The target is a bacteriocin immunity protein from an unclassified Streptococcus.

Target sequence: MMNYEKMITDVLNDPEVKQNQQLHTLFSKSLSRYLKNHDRTEIAYLVNDISYYLILNNYIAPKIVLDFATKTQKELHRLRGLGSALDMLATSILGFVIKEKVK

Starting antibody Fv, numbered sequentially along each chain: VH: DVQLVESGGGLVQPGGSRKLSCSASGFTFSDSVMHWVRQAPEKGLEWVAYISPRSGFIYYADTVKGRFTISRDDPKNTLFLQMTSLRSEDTAMYYCVREYYASPDGLDIFWGQGTTLTVSS VL: DIVMTQATSSVPVTPGESVSISCRSSKSLVFSNGNTALYWFLQRPGQSPQLLIYRGSTRASGVPDRFSGSGSGTAFTLTISRLEAEDVGVYYCMQMYQMPRTFGAGTKLELK

Folding the sequences together gives this model.
């Protein structure tokens, strides 16, 4: 069982993330929502938002954020059946980014 | 067909407030990154703000930060720009812009027809 | 902010000609993964802008192959071969390397 509170806290403490207001705010808000009821749907939403960050920033992000998304992307399936195509695009974006990092 | 229809422009006095709206149809609004971009008559294009799906990310140009608020109402397929403390340099045609990715390599950017805001005494 | 410079403000053109439009950026627009964050838009008279080229050289859907983008680093070119009368309007380059996204001042193509 992954410890998402610790994983998000580690991201928030990363020097590159501290200097990135968009990412720091995203992870801070996601942690706050997650701590209310430990709903892993909040993790799925966070990973999905990381995918949009990647689109908006030409697939460049701090390594700890990419590692977080890679480790937690399985939660994206929790968005399936909520009447949204968000999980399919996010899965494609993360798959693209992971392939570019592995040679 | 993709449609973006902006409204809410017109004449406003300096220091005033105005809320622009953009009604969207023909696509899944909630999955799109939405932008406001403005064009002054003798100036070029200037990016103003964007908002990602579910309002996960919001960003403002420094020229409008603290005065403008972008928001979205996904159930109503509507994008908003709430503007306060308006200045004459905010006079422009304001475009609602959709950024959509069919795949990591498939980008489409669609612009609405615009709504004109005039800030003048 | 990244400054985008289109040094030529207006170019008189004749249908059938080839035309090149230049754009320079104050900072390299190439990411470490090889992506080029340079985009071209056309605004025809009385219309809103439309995307022509994204990521330096990829044509948007429905854009004729007479439009091509090239360049890298800080220098970029849009080339229009066999120009048609409908290609007149203002051409803008834009960068998406970093926020805020910034545009060049535009290059107007006008019929002679």
């Amino acid at each position: 069982m992954m410890n998402y509170e610790k994983m998000i806290t580690d991201v928030l403490n990363d020097p590159e993330v501290k200097q990135n207001q968009q990412l720091h705010t995203l992870f801070s808000k996601s942690l706050s929502r997650y701590l209310k009821n430990h709903d892993r749907t909040e993790i799925a939403y966070l990973v999905n938002d990381i995918s949009y960050y990647l689109i908006l920033n030409n697939y460049i992000a701090p390594k700890i954020v990419l590692d977080f998304a890679t480790k937690t992307q399985k939660e994206l399936h929790r968005l399936r059946g909520l009447g949204s195509a968000l999980d399919m695009l996010a899965t494609s974006i993360l798959g693209f980014v992971i392939k570019e990092k592995v040679k | 067909d993709v449609q973006l229809v902006e409204s809410g422009g017109g004449l406003v006095q300096p220091g005033g407030s105005r809320k622009l709206s953009c009604s969207a149809s023909g696509f899944t609004f909630s999955d799109s990154v939405m932008h406001w971009v403005r064009q002054a008559p003798e100036k070029g294009l200037e990016w103003v703000a964007y908002i990602s799906p579910r309002s996960g990310f919001i960003y403002y140009a420094d020229t409008v930060k603290g005065r403008f608020t972008i928001s979205r109402d996904d159930p109503k397929n509507t994008l908003f720009l709430q503007m306060t403390s308006l200045r004459s340099e905010d006079t422009a045609m304001y475009y609602c812009v959709r950024e959509y990715y069919a795949s990591p390599d498939g980008l489409d950017i669609f612009w609405g027809q615009g709504t004109t805001l005039t800030v003048s005494s | 902010d990244i400054v985008m410079t289109q040094a030529t403000s207006s170019v008189p053109v004749t249908p059938g000609e080839s035309v090149s439009i230049s754009c320079r950026s104050s900072k390299s627009l190439v990411f470490s993964n090889g992506n080029t964050a340079l985009y071209w838009f056309l605004q025809r008279p009385g219309q809103s802008p439309q995307l022509l080229i994204y990521r330096g050289s990829t044509r948007a859907s429905g854009v004729p192959d007479r439009f091509s983008g090239s360049g890298s680093g800080t220098a970029f070119t849009l080339t229009i071969s066999r120009l048609e009368a409908e290609d007149v309007g203002v051409y803008y380059c834009m960068q998406m390397y970093q926020m805020p996204r910034t545009f060049g001042a535009g290059t107007k193509l006008e019929l002679k």

All structures and effects here come from computational prediction, and none has been measured.

Q: What does heavy-chain F57→I, in CDR-H2, do to the starting design?

A: It is predicted to strengthen binding. Phenylalanine lay against target Q22, L26, D49 and Y53. Isoleucine keeps the hydrophobic contacts with L26 and Y53, while heavy-chain S52 now meets target Y52. A compact nonpolar side chain may fit this helical surface better. This becomes the parent sequence.

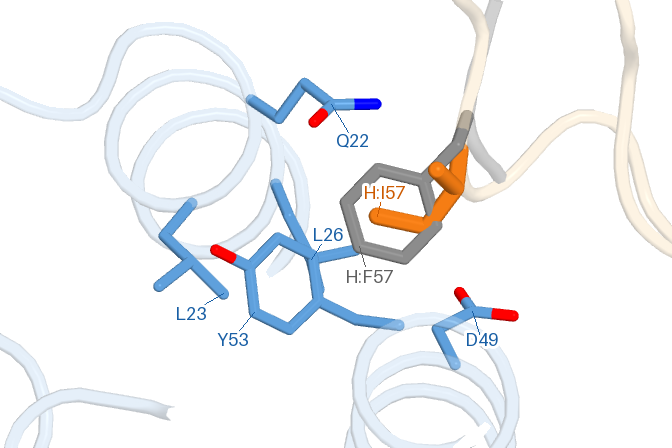
Heavy-chain F57→I near target Q22, L26, D49 and Y53, with the old side chain gray, the new one orange and target residues blue. Throughout, dashed lines are the polar contacts of just the one model drawn; the discussion ignores those that don't recur across predictions.

Q: What follows from pairing heavy-chain Y50→L in CDR-H2 with light-chain F31→L in CDR-L1?

A: The modelled interaction gets much stronger. Heavy-chain L50 retains contact with target L56 but gives up tyrosine's hydrogen bond to target Q22. Light-chain L31 still rests against target N58. Elsewhere, heavy-chain Y59 gains a hydrogen bond to target N57, and heavy-chain P104 trades its backbone bond to target Y59 for contact with target L89. Smaller side chains may ease the fit, though neither mutation can be credited alone. Both are carried forward.

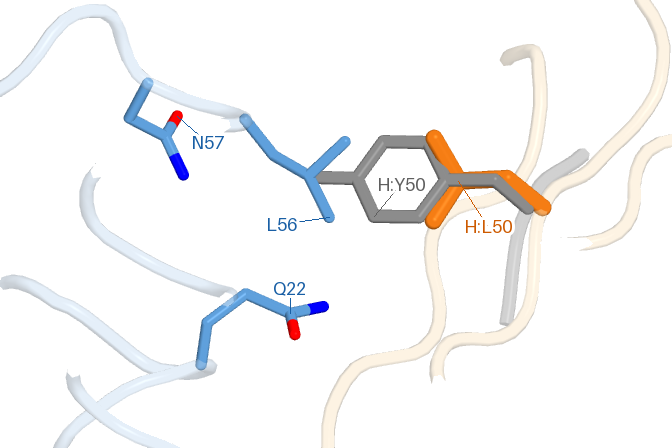
Heavy-chain Y50→L beside target Q22, L56 and N57.

Q: How does the design fare with light-chain L31→I in CDR-L1 and R101→S in CDR-L3?

A: It is far inferior by the score. The antibody docks differently, moving position 31 from target N58 to M88 and L89. Light-chain R101 grazed target L56, whereas serine finds no lasting partner. Either mutation could be responsible, and neither is kept.

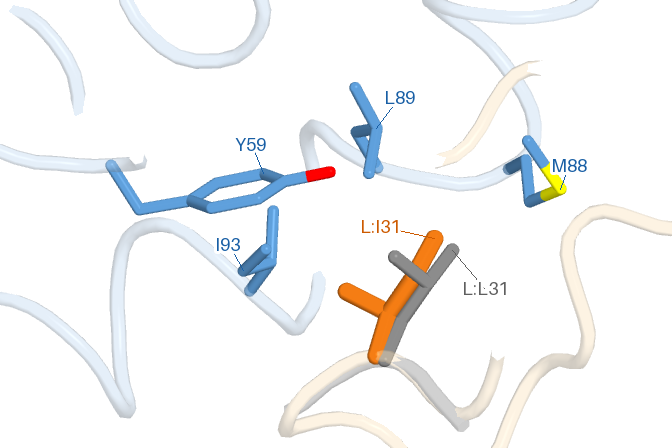
Light-chain L31→I with target Y59, M88, L89 and I93, the old binder overlaid on the new pose.

Q: What happens with heavy-chain S103→Y in CDR-H3?

A: It is expected to hurt considerably. Serine brushed target L89, while tyrosine only skims target H77 and R80 in another binding orientation. The original arrangement may have no room for a ring here. The parent sequence stays.

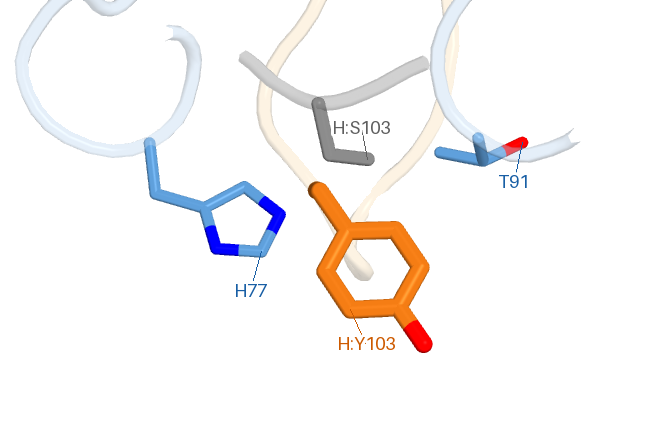
Heavy-chain S103→Y with target H77 and T91, the old binder overlaid on the new pose.

Q: What about heavy-chain I57→G together with Y59→N, both in CDR-H2?

A: The pair underperforms badly in silico and is dropped. I57 lay against target Y53, and heavy-chain Y59 touched target Q22 and hydrogen-bonded to N57. The variant cannot be placed reliably, perhaps because the shorter residues remove too much contact surface.

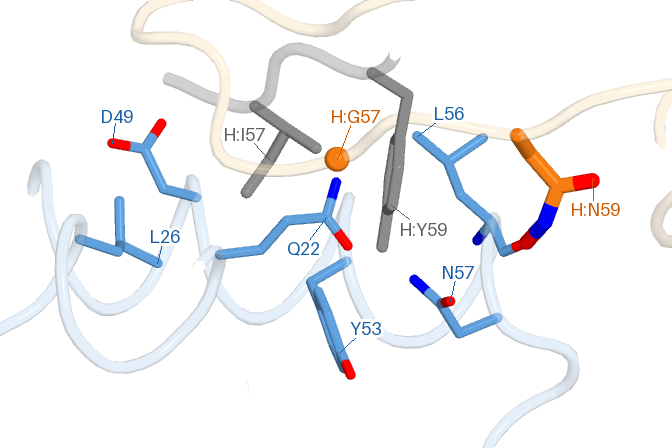
Heavy-chain I57→G and Y59→N with target Q22, Y53, L56 and N57.

Q: What is the effect of light-chain Y97→F in CDR-L3?

A: It is predicted to weaken binding greatly. Tyrosine's backbone hydrogen-bonded to target N58. In an altered pose, phenylalanine instead lies against target Y59 and bonds to it through its own backbone. These contacts do not explain why losing a hydroxyl matters so much. Tyrosine remains.

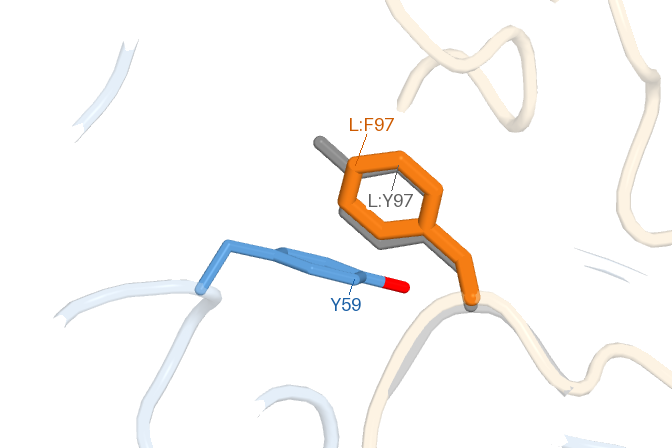
Light-chain Y97→F beside target Y59, the old binder overlaid on the new pose.

Q: What results from the heavy-chain reversion I57→F in CDR-H2, plus heavy-chain Y101→F in CDR-H3?

A: The modelled interaction gets much weaker, and the pose changes. Where I57 met target Y53, phenylalanine spreads over Q22, L26, D49, Y52, Y53 and L56. Heavy-chain position 101 leaves target I55 and L89 for D87 and a backbone bond with L82. The first step also favored isoleucine, but each mutation's share here is unknown. Both are discarded.

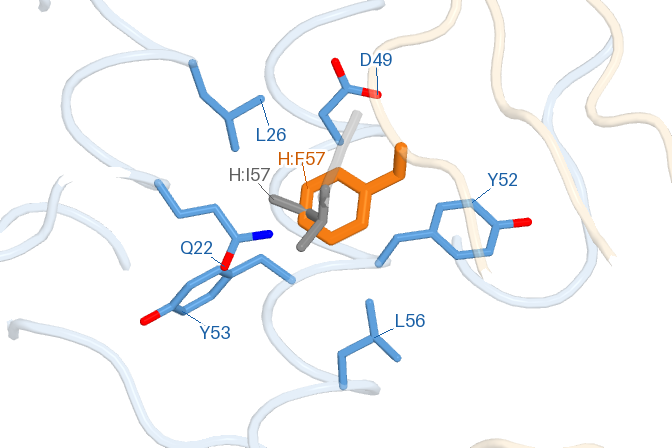
Heavy-chain I57→F among target Q22, L26, D49, Y52, Y53 and L56.

Q: How does light-chain R101→K, in CDR-L3, compare with the parent sequence?

A: It is far inferior by the score. Arginine's light touch on target L56 disappears, and the antibody binds in another orientation. Since lysine is also positive, arginine's shape or hydrogen-bonding ability probably matters, which could also account for the step containing serine here. Arginine stays.

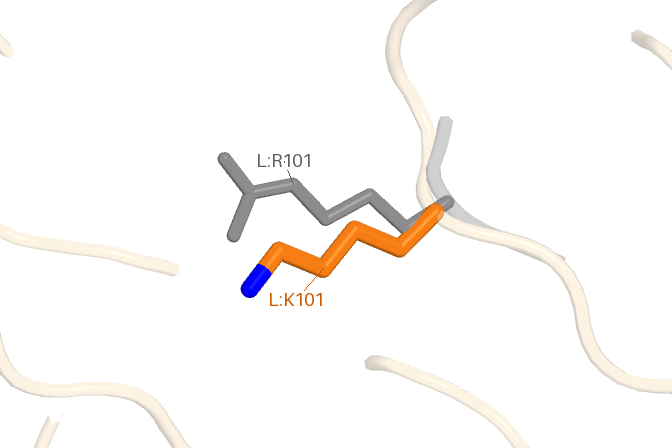
Light-chain R101→K, the old binder overlaid on the new pose, with no target residue near enough to draw.

Q: What does heavy-chain E99→Q do in CDR-H3?

A: It outperforms the parent sequence in silico. Both residues only graze target L56, but a neutral amide is plausibly easier to accommodate than a charge beside leucine. Heavy-chain I57 gains contact with target L56, while heavy-chain D31 loses its backbone bond to target Y52 and heavy-chain P104 leaves target L89. The mutation joins the parent sequence.

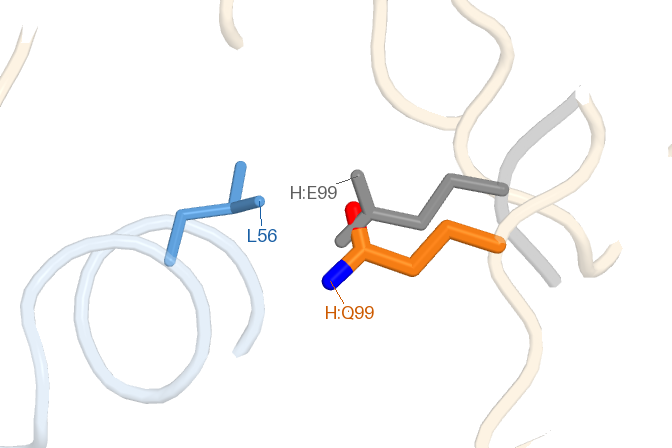
Heavy-chain E99→Q next to target L56.

Q: What comes of heavy-chain I57→D in CDR-H2?

A: It is predicted to weaken binding sharply. Isoleucine sat against target Y52, Y53 and L56, and with aspartate no dependable complex emerges. A carboxylate probably suits this hydrophobic patch poorly, especially with target D49 nearby. Isoleucine is retained.

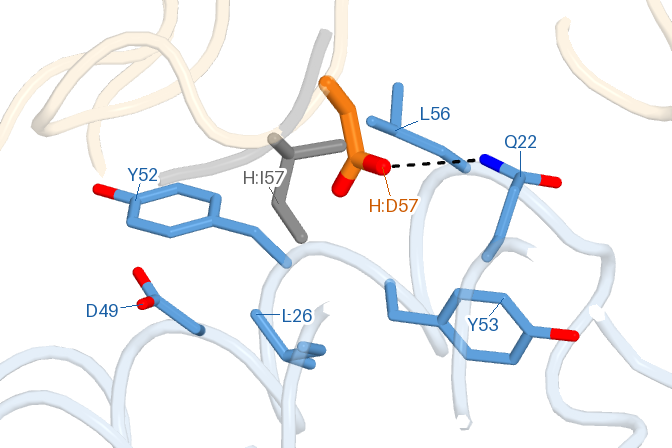
Heavy-chain I57→D with target D49, Y52, Y53 and L56.

Q: How do heavy-chain Y59→M in CDR-H2 and P104→W in CDR-H3 perform together?

A: They are expected to hurt substantially. Methionine loses the hydrogen bond to target N57 and only brushes Q22, L56 and N57. Proline lay against target S92 and F96, whereas tryptophan meets F96 and K99. Light-chain Y97 gains side-chain interactions with target N58, but the backbone bonds from light-chain M96 and Y97 to N58 vanish, as does light-chain R101's bond to the target L56 backbone. Disturbing this network may explain the loss. Neither mutation is kept.

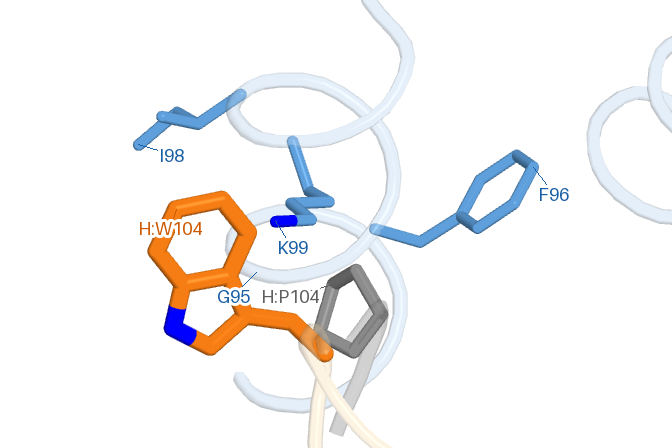
Heavy-chain P104→W near target F96 and K99, the old binder overlaid on the new pose.

Q: What is the outcome of light-chain L31→Y in CDR-L1?

A: The modelled interaction gets weaker. Leucine touched target N58, and tyrosine also reaches I60 as the pose shifts. The starting phenylalanine made these same contacts, suggesting that a ring's extra reach brings no benefit at this target loop. Leucine stays.

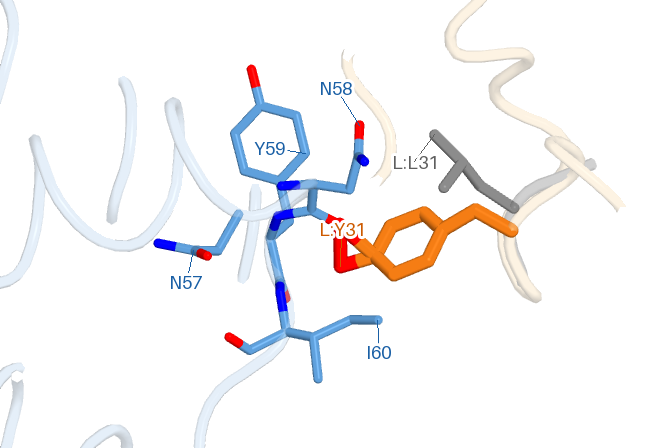
Light-chain L31→Y beside target N58 and I60.

Q: What difference does heavy-chain D31→H make in CDR-H1?

A: Predicted binding is essentially unchanged. Aspartate sat near the similarly charged target D87, while histidine just brushes target Y52. Any repulsion was apparently minor, or its relief is offset. The parent sequence stands.

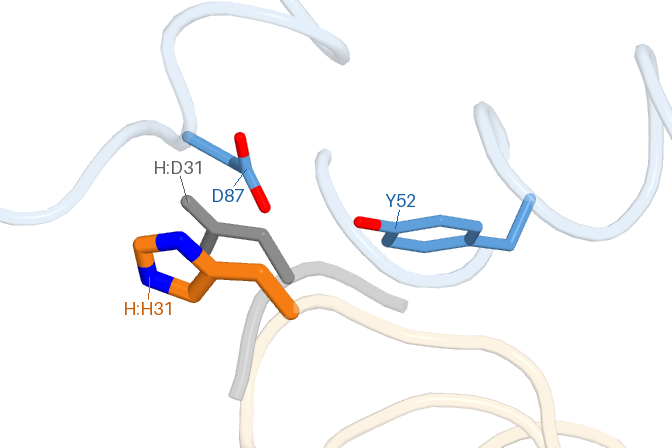
Heavy-chain D31→H with target Y52 and D87.

Q: What happens when heavy-chain S52→E accompanies R54→K in CDR-H2?

A: The variant underperforms by a wide margin in silico and has no trustworthy pose. S52 touched target Y52. R54 lay along target Y45, hydrogen-bonded to its backbone and formed a salt bridge with target D49. Glutamate may crowd the site or repel D49, and lysine may not reproduce arginine's geometry. Both are set aside.

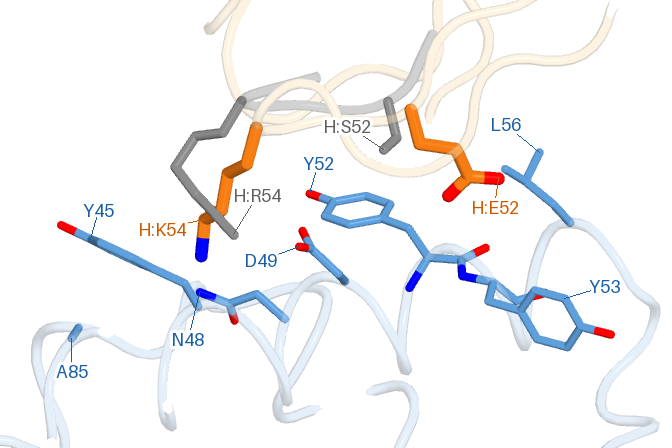
Heavy-chain S52→E and R54→K with target Y45, D49 and Y52, the variant overlaid on the earlier pose.

Q: And heavy-chain P53→G with R54→Y, also in CDR-H2?

A: The combination is inferior by the score. Glycine gives up proline's contact with target Y52 and merely grazes D49. Tyrosine meets target Y45 and L86 but loses arginine's salt bridge and hydrogen bond. Heavy-chain D31 regains its backbone bond to target Y52, which apparently cannot offset the lost interactions or a looser loop. Neither mutation is adopted.

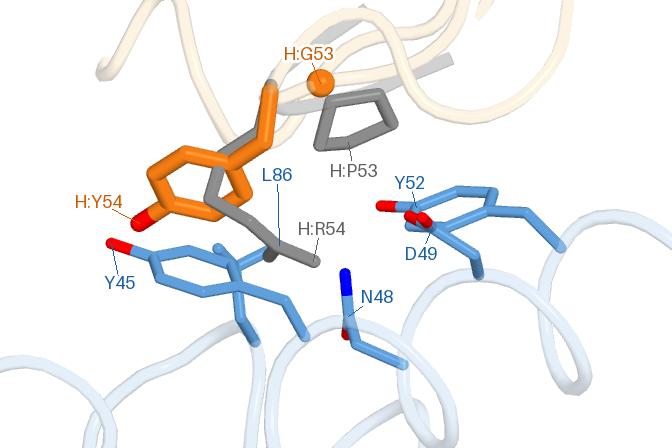
Heavy-chain P53→G and R54→Y with target Y45, D49, Y52 and L86.

The best design carries heavy-chain Y50→L, F57→I and E99→Q and light-chain F31→L. It has a confidently modelled interface and is predicted to bind far more strongly than the starting antibody.

Final sequence: VH: DVQLVESGGGLVQPGGSRKLSCSASGFTFSDSVMHWVRQAPEKGLEWVALISPRSGIIYYADTVKGRFTISRDDPKNTLFLQMTSLRSEDTAMYYCVRQYYASPDGLDIFWGQGTTLTVSS VL: DIVMTQATSSVPVTPGESVSISCRSSKSLVLSNGNTALYWFLQRPGQSPQLLIYRGSTRASGVPDRFSGSGSGTAFTLTISRLEAEDVGVYYCMQMYQMPRTFGAGTKLELK

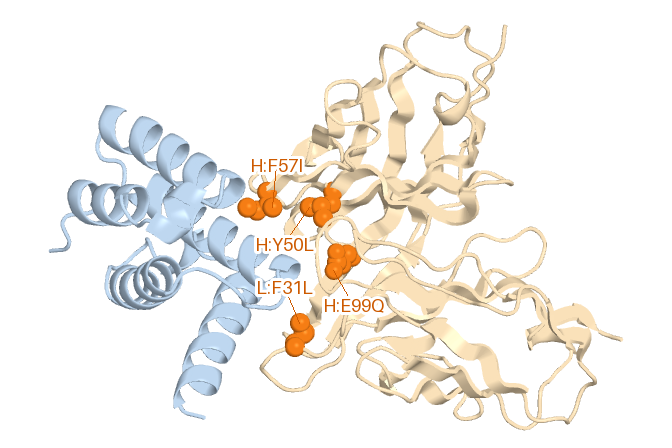
The final complex, with the target pale blue, the binder pale orange and side chains that differ from the start as orange spheres.

The predictions favor covering the target's helical Y52, Y53 and L56 patch with compact nonpolar side chains, namely heavy-chain V33, L50, P53 and I57, with neutral Q99 nearby. Heavy-chain Y101 and P104 extend the interface over target I55, L89, S92 and F96.

Around this patch, the favored polar partners are heavy-chain R54 for target D49 and Y45, and heavy-chain Y59 for target Q22 and N57, although both were only replaced alongside other mutations. The light chain does best with R101 at the target L56 backbone, and with L31 and the backbones of M96 and Y97 at target N58.

The predictions argue against aspartate or phenylalanine at heavy-chain 57, and against tyrosine at heavy-chain 103 or light-chain 31. They also discourage even conservative replacements of light-chain Y97 and R101, where keeping the ring or the charge alone does not preserve the modelled pose.